Mutating a minibinder against shikimate kinase

The binder covered a patch of shikimate kinase formed by the edge of a beta sheet and the neighbouring C-terminal helix, where nonpolar side chains lay among charged ones. The enzyme, which phosphorylates shikimate on the way to the aromatic amino acids, came from the Terrabacteria group. The binder had 63 residues and met it with an N-terminal loop, its first and third helices, and its tail.

Target sequence: MRSALAAGNHIMLPEIRSDRRPNLVLIGFMGTGKSTIGRLCARRLDMEFRDSDALIEQRTNLSIPQIFAEKGEPWFRRIERIIIEELASHQGLVIATGGGVPLDPTNVERLRASGLLVLLRAQPDVILERVGPVHKRPLLAQGTDPKERIRTLLAEREAAYRKAAHCVVDTSHCSPEESAEKVVLLYKVTQGG

Starting binder sequence: RKVIELSDSQFELLREFRDDYGASRSDFKEFLKEYAKTNPSFSEQDAEEVYEVFEDLYDIFGS

Folding the sequences together gives this model.
Amino acid sequence: MRSALAAGNHIMLPEIRSDRRPNLVLIGFMGTGKSTIGRLCARRLDMEFRDSDALIEQRTNLSIPQIFAEKGEPWFRRIERIIIEELASHQGLVIATGGGVPLDPTNVERLRASGLLVLLRAQPDVILERVGPVHKRPLLAQGTDPKERIRTLLAEREAAYRKAAHCVVDTSHCSPEESAEKVVLLYKVTQGG
Amino acid sequence: RKVIELSDSQFELLREFRDDYGASRSDFKEFLKEYAKTNPSFSEQDAEEVYEVFEDLYDIFGS
């Protein structure tokens, strides 16, 4: 193993295929199904799956809420940018990203250079149902109508999400399997040229 | 920069195109003409809308 690395031979991770397919990147608000749909896409495409929030937690040994409480959001965003840069340097990945990832133009530029960005959307009622207990979500637990809070946050982020995305898939009335089928179809078509 | 969003019927049509024609961009316009012949409810306006969306989709990476 050392001699192959020292000789500058191409290093292929056991779990990454030799073809150089572009990444499939899922962006969007919490509760739109990015991780669930991303895993299903990866299975259908026979590609590896990565979740940027999960990787942040794994690398820091802290949960996202603990990072915000103990280190603050600016620190979290710096780590997030490092993780996104690493993910975007690979090929053949399906990547589920945190909801704040597309708000940083640097993240968007790197991800778009690596592959196809698909925005997963859902209606505020559907998001509220999917996120579960809102008191566990600091952005949603701020003391008023959680549905109206979701609508406000979505409105604030809409321009950034649409500027980042190549395609949009509304998941409001689709099963995760139906949503994944749509995403995979879009991905395969963009590679047909 | 356009963001592309397909209706459910457009997704079904895109799937049929790929199954029947191998998804070549050059065959897409011919596919729509043949589809309209066998599907009377599919209007010329429907075809124009689908053609624009699919052309934008194929052009995402400049292909």

All complexes described here were modeled, and every binding outcome was predicted from those models, not measured. Each trial mutated the best design so far, called the incumbent, and was compared with it.

Trial 1 made Val53Lys+Glu55Asp in the binder's third helix, where neither residue had a steady contact with the target. The modeled complex suggested that the pair tightened binding relative to the starting design. The new residues made no steady contact either, so the interface offered no explanation. Both mutations were carried forward.

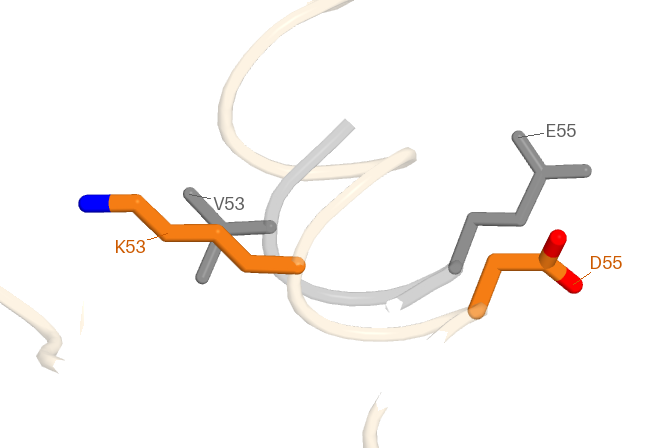
Val53Lys+Glu55Asp, with no target residue near enough to draw; close-ups show old side chains in gray, new ones in orange and target residues in blue. Each close-up shows one of several predicted models, with close polar atoms joined by dashes; the text goes by what most predictions agree on, which may be fewer bonds.

Trial 2 made Glu5Phe+Leu57Lys. Glu5, in the binder's N-terminal loop, formed salt bridges with target Arg121 and Arg162 and lay against Val168, while Leu57, in the third helix, rested on target Leu186 and Val189. With these mutations installed, the design was predicted to be a far inferior binder and was dropped. It could not be placed reliably on the target. Losing the salt bridges and putting a charge against nonpolar side chains were both plausible causes.

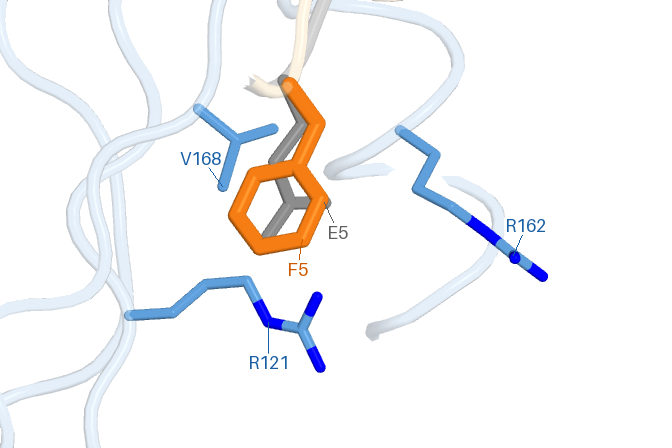
Glu5Phe with target Arg121, Arg162 and Val168.

Trial 3 made Ile4Asn+Asp8Gln. The backbone of binder Ile4 hydrogen-bonded to that of target His166 and Val168, along the sheet's edge, and Asp8, in the first helix, formed a salt bridge with target Lys182. The variant was expected to bind far more weakly than the incumbent and was set aside. Again the model settled on no trustworthy pose. Asparagine favors an extended backbone less than isoleucine does, and glutamine lacks the charge to pair with lysine, so either could have been responsible.

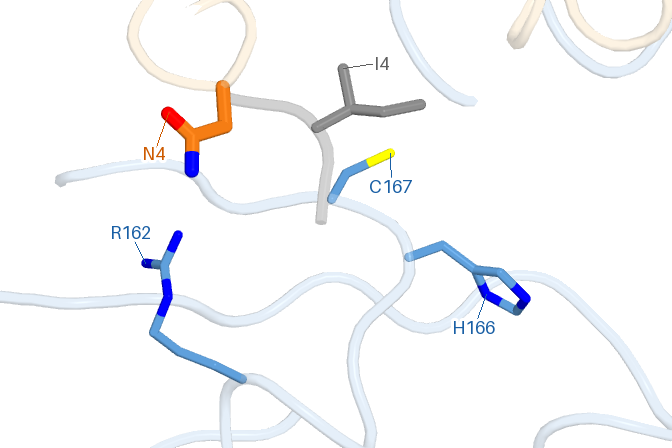
Ile4Asn, laid onto the earlier design's pose, with target Arg162, His166 and Cys167.

Trial 4 made Glu5Leu+Tyr58Phe, changing the glutamate that paired with target Arg121 and Arg162 and a third-helix tyrosine that leaned on target Val189. Predicted binding deteriorated, and the incumbent stayed. Leu5 still touched target Val168 and Phe58 still touched Val189, but the salt bridges were gone. That pointed to the lost charge, although the missing tyrosine hydroxyl could also have mattered.

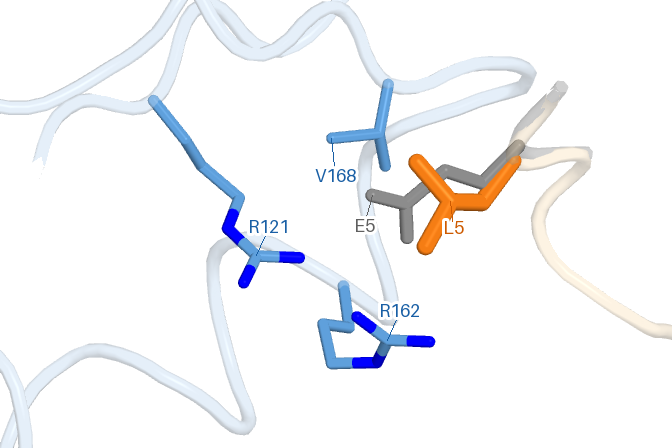
Glu5Leu with target Arg121, Arg162 and Val168.

Trial 5 made Val3Ile+Phe11Tyr. Val3, in the N-terminal loop, nestled against target Arg162, Cys167 and Val168, and Phe11, in the first helix, covered target Lys182 and Leu186. The model suggested that these mutations tightened binding, and both entered the incumbent. Ile3 kept the valine's partners and also reached target Ala165, while Tyr11 touched the same residues as the phenylalanine. The extra carbon at position 3 may have filled its site better, but neither mutation was tested alone.

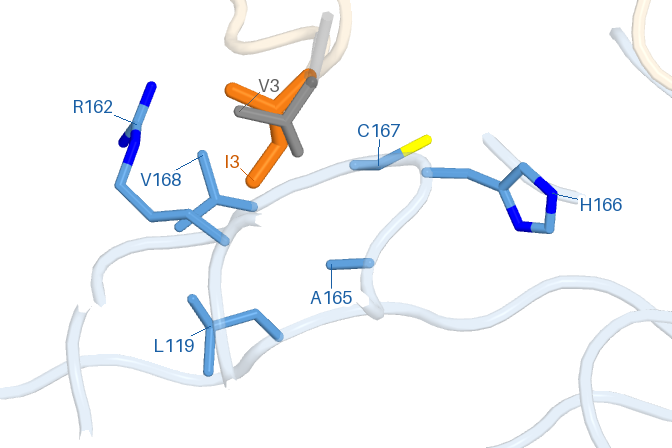
Val3Ile with target Leu119, Arg162, Ala165, His166, Cys167 and Val168.

Trial 6 made Arg18Asp+Leu57Ile. Arg18, in the first helix, lay across target Leu185 and Lys188, close to the lysine's like charge, and Leu57 sat on target Leu186 and Val189. With the pair installed, the design was predicted to be an inferior binder and was not kept. Asp18 stayed on target Leu185 and gained a salt bridge with Lys188, but Ile57 touched Thr190 in place of the leucine's partners. Isoleucine branches closer to the backbone than leucine, and the altered packing may have outweighed the new charge pair.

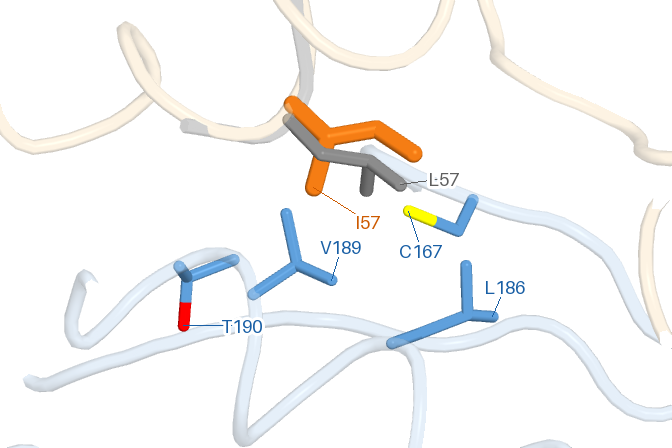
Leu57Ile with target Cys167, Leu186, Val189 and Thr190.

Trial 7 made Tyr58Ala+Ile60Gly in the third helix. Tyr58 touched target Val189 and Gly192, and Ile60 touched target His166. The variant was expected to show far weaker binding than the incumbent and was discarded. Neither small residue held a steady contact, although binder Leu57 picked up target Thr190. Removing the bulky side chains probably cost buried surface, and glycine may also have frayed the helix.

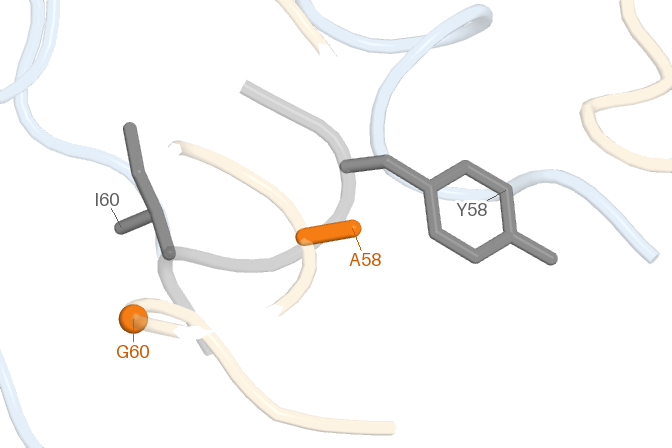
Tyr58Ala+Ile60Gly, with the old binder laid onto the new pose and no target residue near enough to draw.

Trial 8 made Ile4Val alone, at the residue whose backbone paired with target His166 and Val168. Computed binding fell, so the isoleucine stayed. Val4 kept the same backbone hydrogen bonds, and the contacts did not explain the loss.

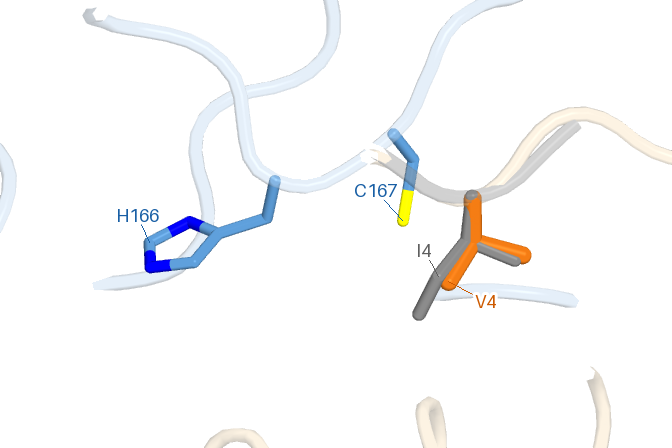
Ile4Val with target His166 and Cys167.

Trial 9 made Ile3Leu+Ile4Val. Ile3 fitted against target Arg162, Ala165, Cys167 and Val168, next to the backbone pairing at Ile4. The modeled complex suggested looser binding, and the incumbent stood. Leu3 retained those partners and added target His166, Val4 kept its hydrogen bonds, and binder Arg18 lost touch with target Lys188. Since Ile4Val alone had already been unfavorable in this incumbent, the leucine could not be blamed, though it had not rescued the design.

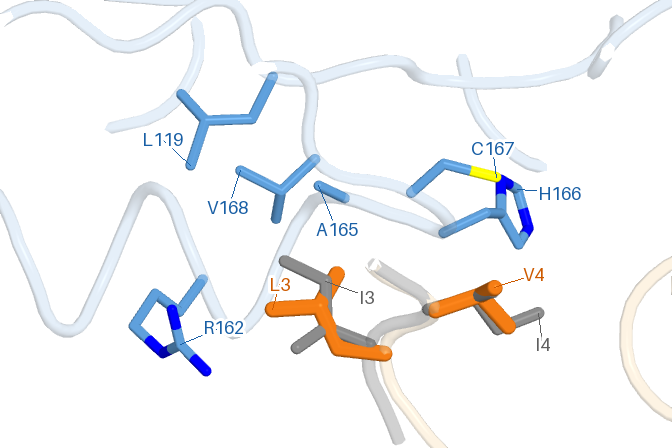
Ile3Leu+Ile4Val with target Leu119, Arg162, Ala165, His166, Cys167 and Val168.

Trial 10 made Phe61Tyr in the binder's tail, where the ring was tucked among target Pro22, Gly115, Leu116 and Thr190. With this one hydroxyl added, the design was predicted to be a far inferior binder and was rejected. Tyr61 hydrogen-bonded to the backbone of target Gly115 and Leu116 and still touched Thr190, but it left Pro22, and binder Phe54 came off target Val189. A hydroxyl must shed water to enter such a site, and accommodating it apparently disturbed packing worth more than the new bonds.

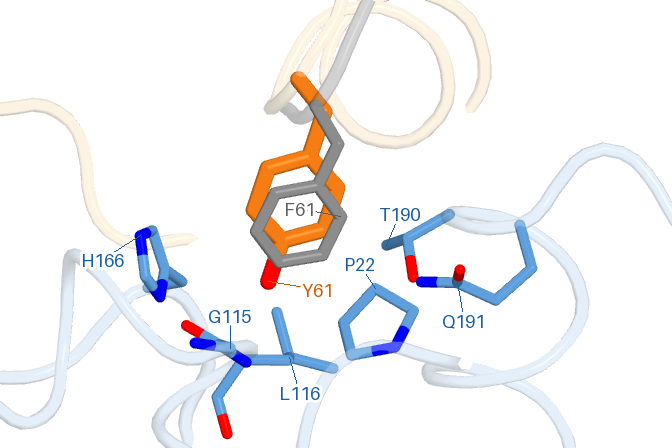
Phe61Tyr with target Pro22, Gly115, Leu116, His166, Thr190 and Gln191.

Trial 11 made Ile3Glu+Tyr11Ile. Ile3 occupied its site by target Arg162, Ala165, Cys167 and Val168, and Tyr11 spanned target Lys182 and Leu186. The variant was expected to bind far more weakly and went no further. Glu3 formed a salt bridge with target Arg162 but lost Cys167, and Ile11 kept only Lys182. The whole binder shifted, and its Leu6 also parted from target Leu186. The salt bridge seemingly could not repay the nonpolar contact lost in these places.

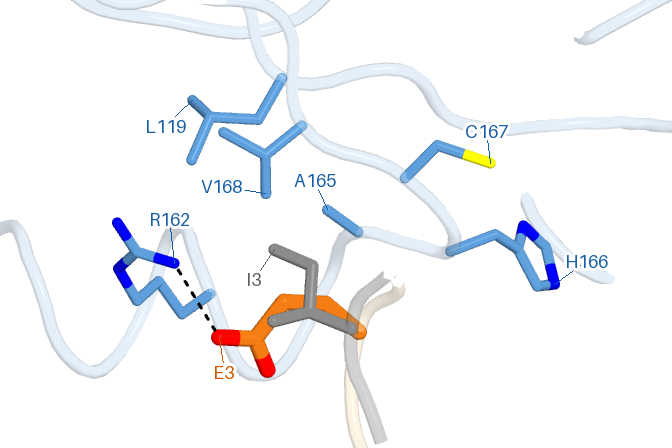
Ile3Glu with target Leu119, Arg162, Ala165, His166, Cys167 and Val168.

Trial 12 made Ile4Thr+Arg15Leu. Ile4 paired with the target's sheet, and Arg15, in the first helix, formed a salt bridge with target Glu181 while lying along Leu185. Predicted binding declined, leaving the incumbent in place. Thr4 preserved the backbone hydrogen bonds, Leu15 touched only target Leu185, and binder Leu57 gained target Cys167. The broken salt bridge was a likely cost, though the smaller, more polar residue at position 4 may have contributed.

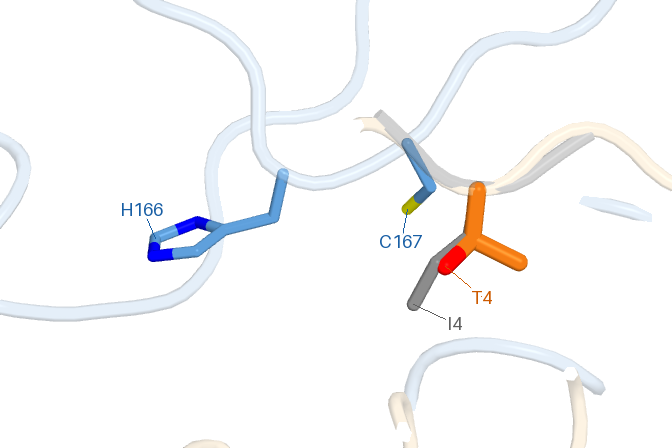
Ile4Thr with target His166 and Cys167.

Trial 13 made Ala23Ser, in the loop after the binder's first helix, where the alanine had no steady target contact. The model suggested that the mutation tightened binding, and it joined the incumbent. Ser23 only grazed Gly192 and Gly193 at the target's C-terminus. A small polar side chain may have suited that exposed backbone, but so faint a contact was a weak explanation.

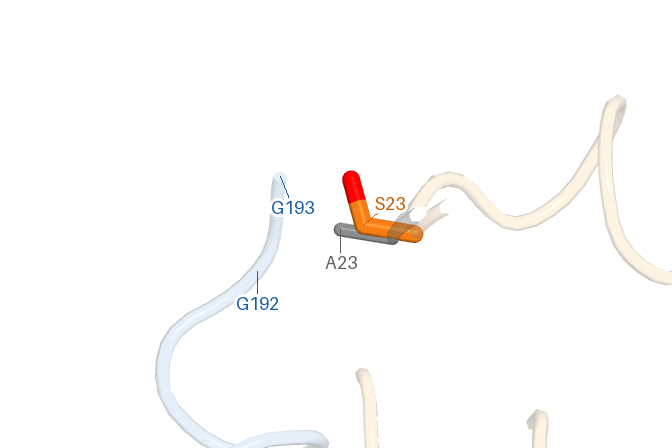
Ala23Ser with target Gly192 and Gly193.

Trial 14 made Ile4Val in this new incumbent, where Ile4 touched target Cys167 as well as pairing with His166 and Val168. With the valine installed, the design was predicted to be a roughly equivalent binder, and the incumbent was retained. The hydrogen bonds survived, but Val4 missed target Cys167 and binder Ile3 lost target Ala165. Taken with trial 8, this suggested that any advantage of isoleucine over valine depended on the rest of the design.

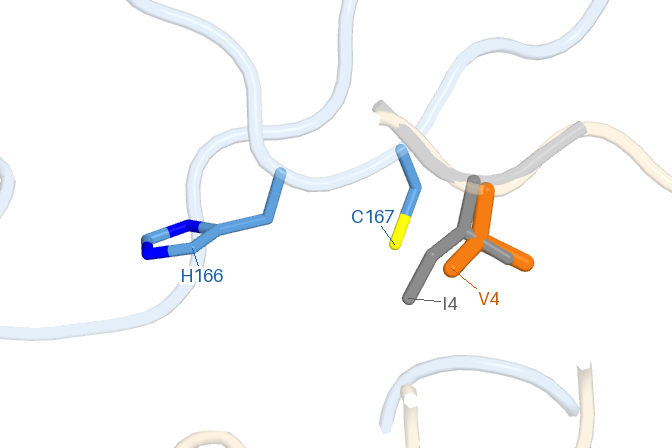
Ile4Val with target His166 and Cys167.

Trial 15 made Arg18Tyr+Asp27Gly. Arg18 lay over target Leu185 and Lys188, while Asp27, in the second helix, had no steady target contact. The variant was expected to show weaker binding than the incumbent and was not adopted. Tyr18 kept the arginine's partners and reached target Gly193, hydrogen-bonding to its backbone, and Gly27 stayed clear of the target. These contacts did not account for the decline, though glycine might have destabilized the helix.

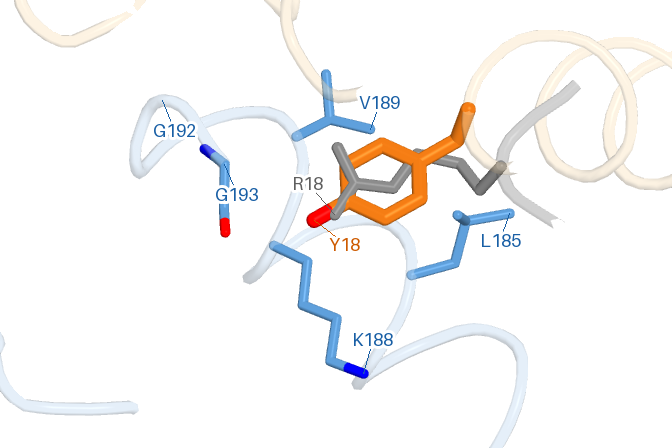
Arg18Tyr with target Leu185, Lys188, Val189, Gly192 and Gly193.

The best design overall came from trial 13 and carried Val3Ile+Phe11Tyr+Ala23Ser+Val53Lys+Glu55Asp. Its interface was modeled with confidence, and it was predicted to bind far better than the starting design.

Final binder sequence: RKIIELSDSQYELLREFRDDYGSSRSDFKEFLKEYAKTNPSFSEQDAEEVYEKFDDLYDIFGS

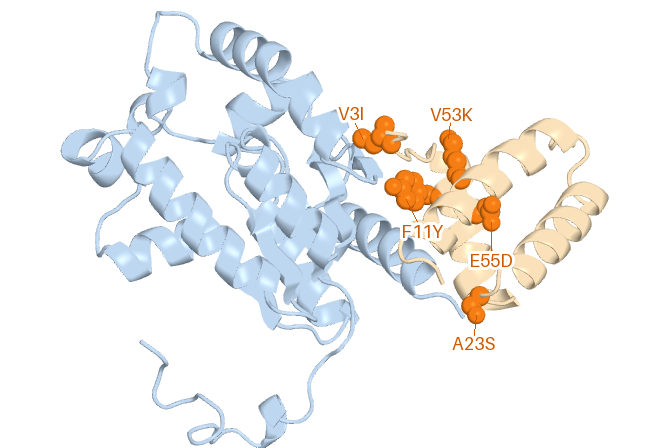
The final complex, with the target in pale blue, the binder in pale orange and side chains that differ from the start as orange spheres.

Taken together, the predictions favored a binder that gripped both the target's sheet edge and its C-terminal helix. At the sheet, they favored a nonpolar residue such as isoleucine at binder position 3, and isoleucine at position 4 with its backbone paired to target His166 and Val168. Along the helix, they favored an aromatic ring at position 11 and leucine at 57, which together with the untested Leu6, Leu14 and Phe54 covered target Leu185, Leu186 and Val189. Bulky side chains at 58 and 60 and phenylalanine at 61 completed the packing. Around it, the preferred designs kept binder Glu5, Asp8 and Arg15 opposite target Arg121, Lys182 and Glu181, and neither variant that replaced Arg18 did better.

Much of this rested on paired mutations, so individual roles remained inferences. The predictions argued against neutralizing those salt bridges, placing charge at binder positions 3 or 57, stripping side chains from the end of the third helix and, most directly, adding a hydroxyl at 61. On this surface, a new hydrogen bond or salt bridge did not pay when nonpolar packing was lost with it.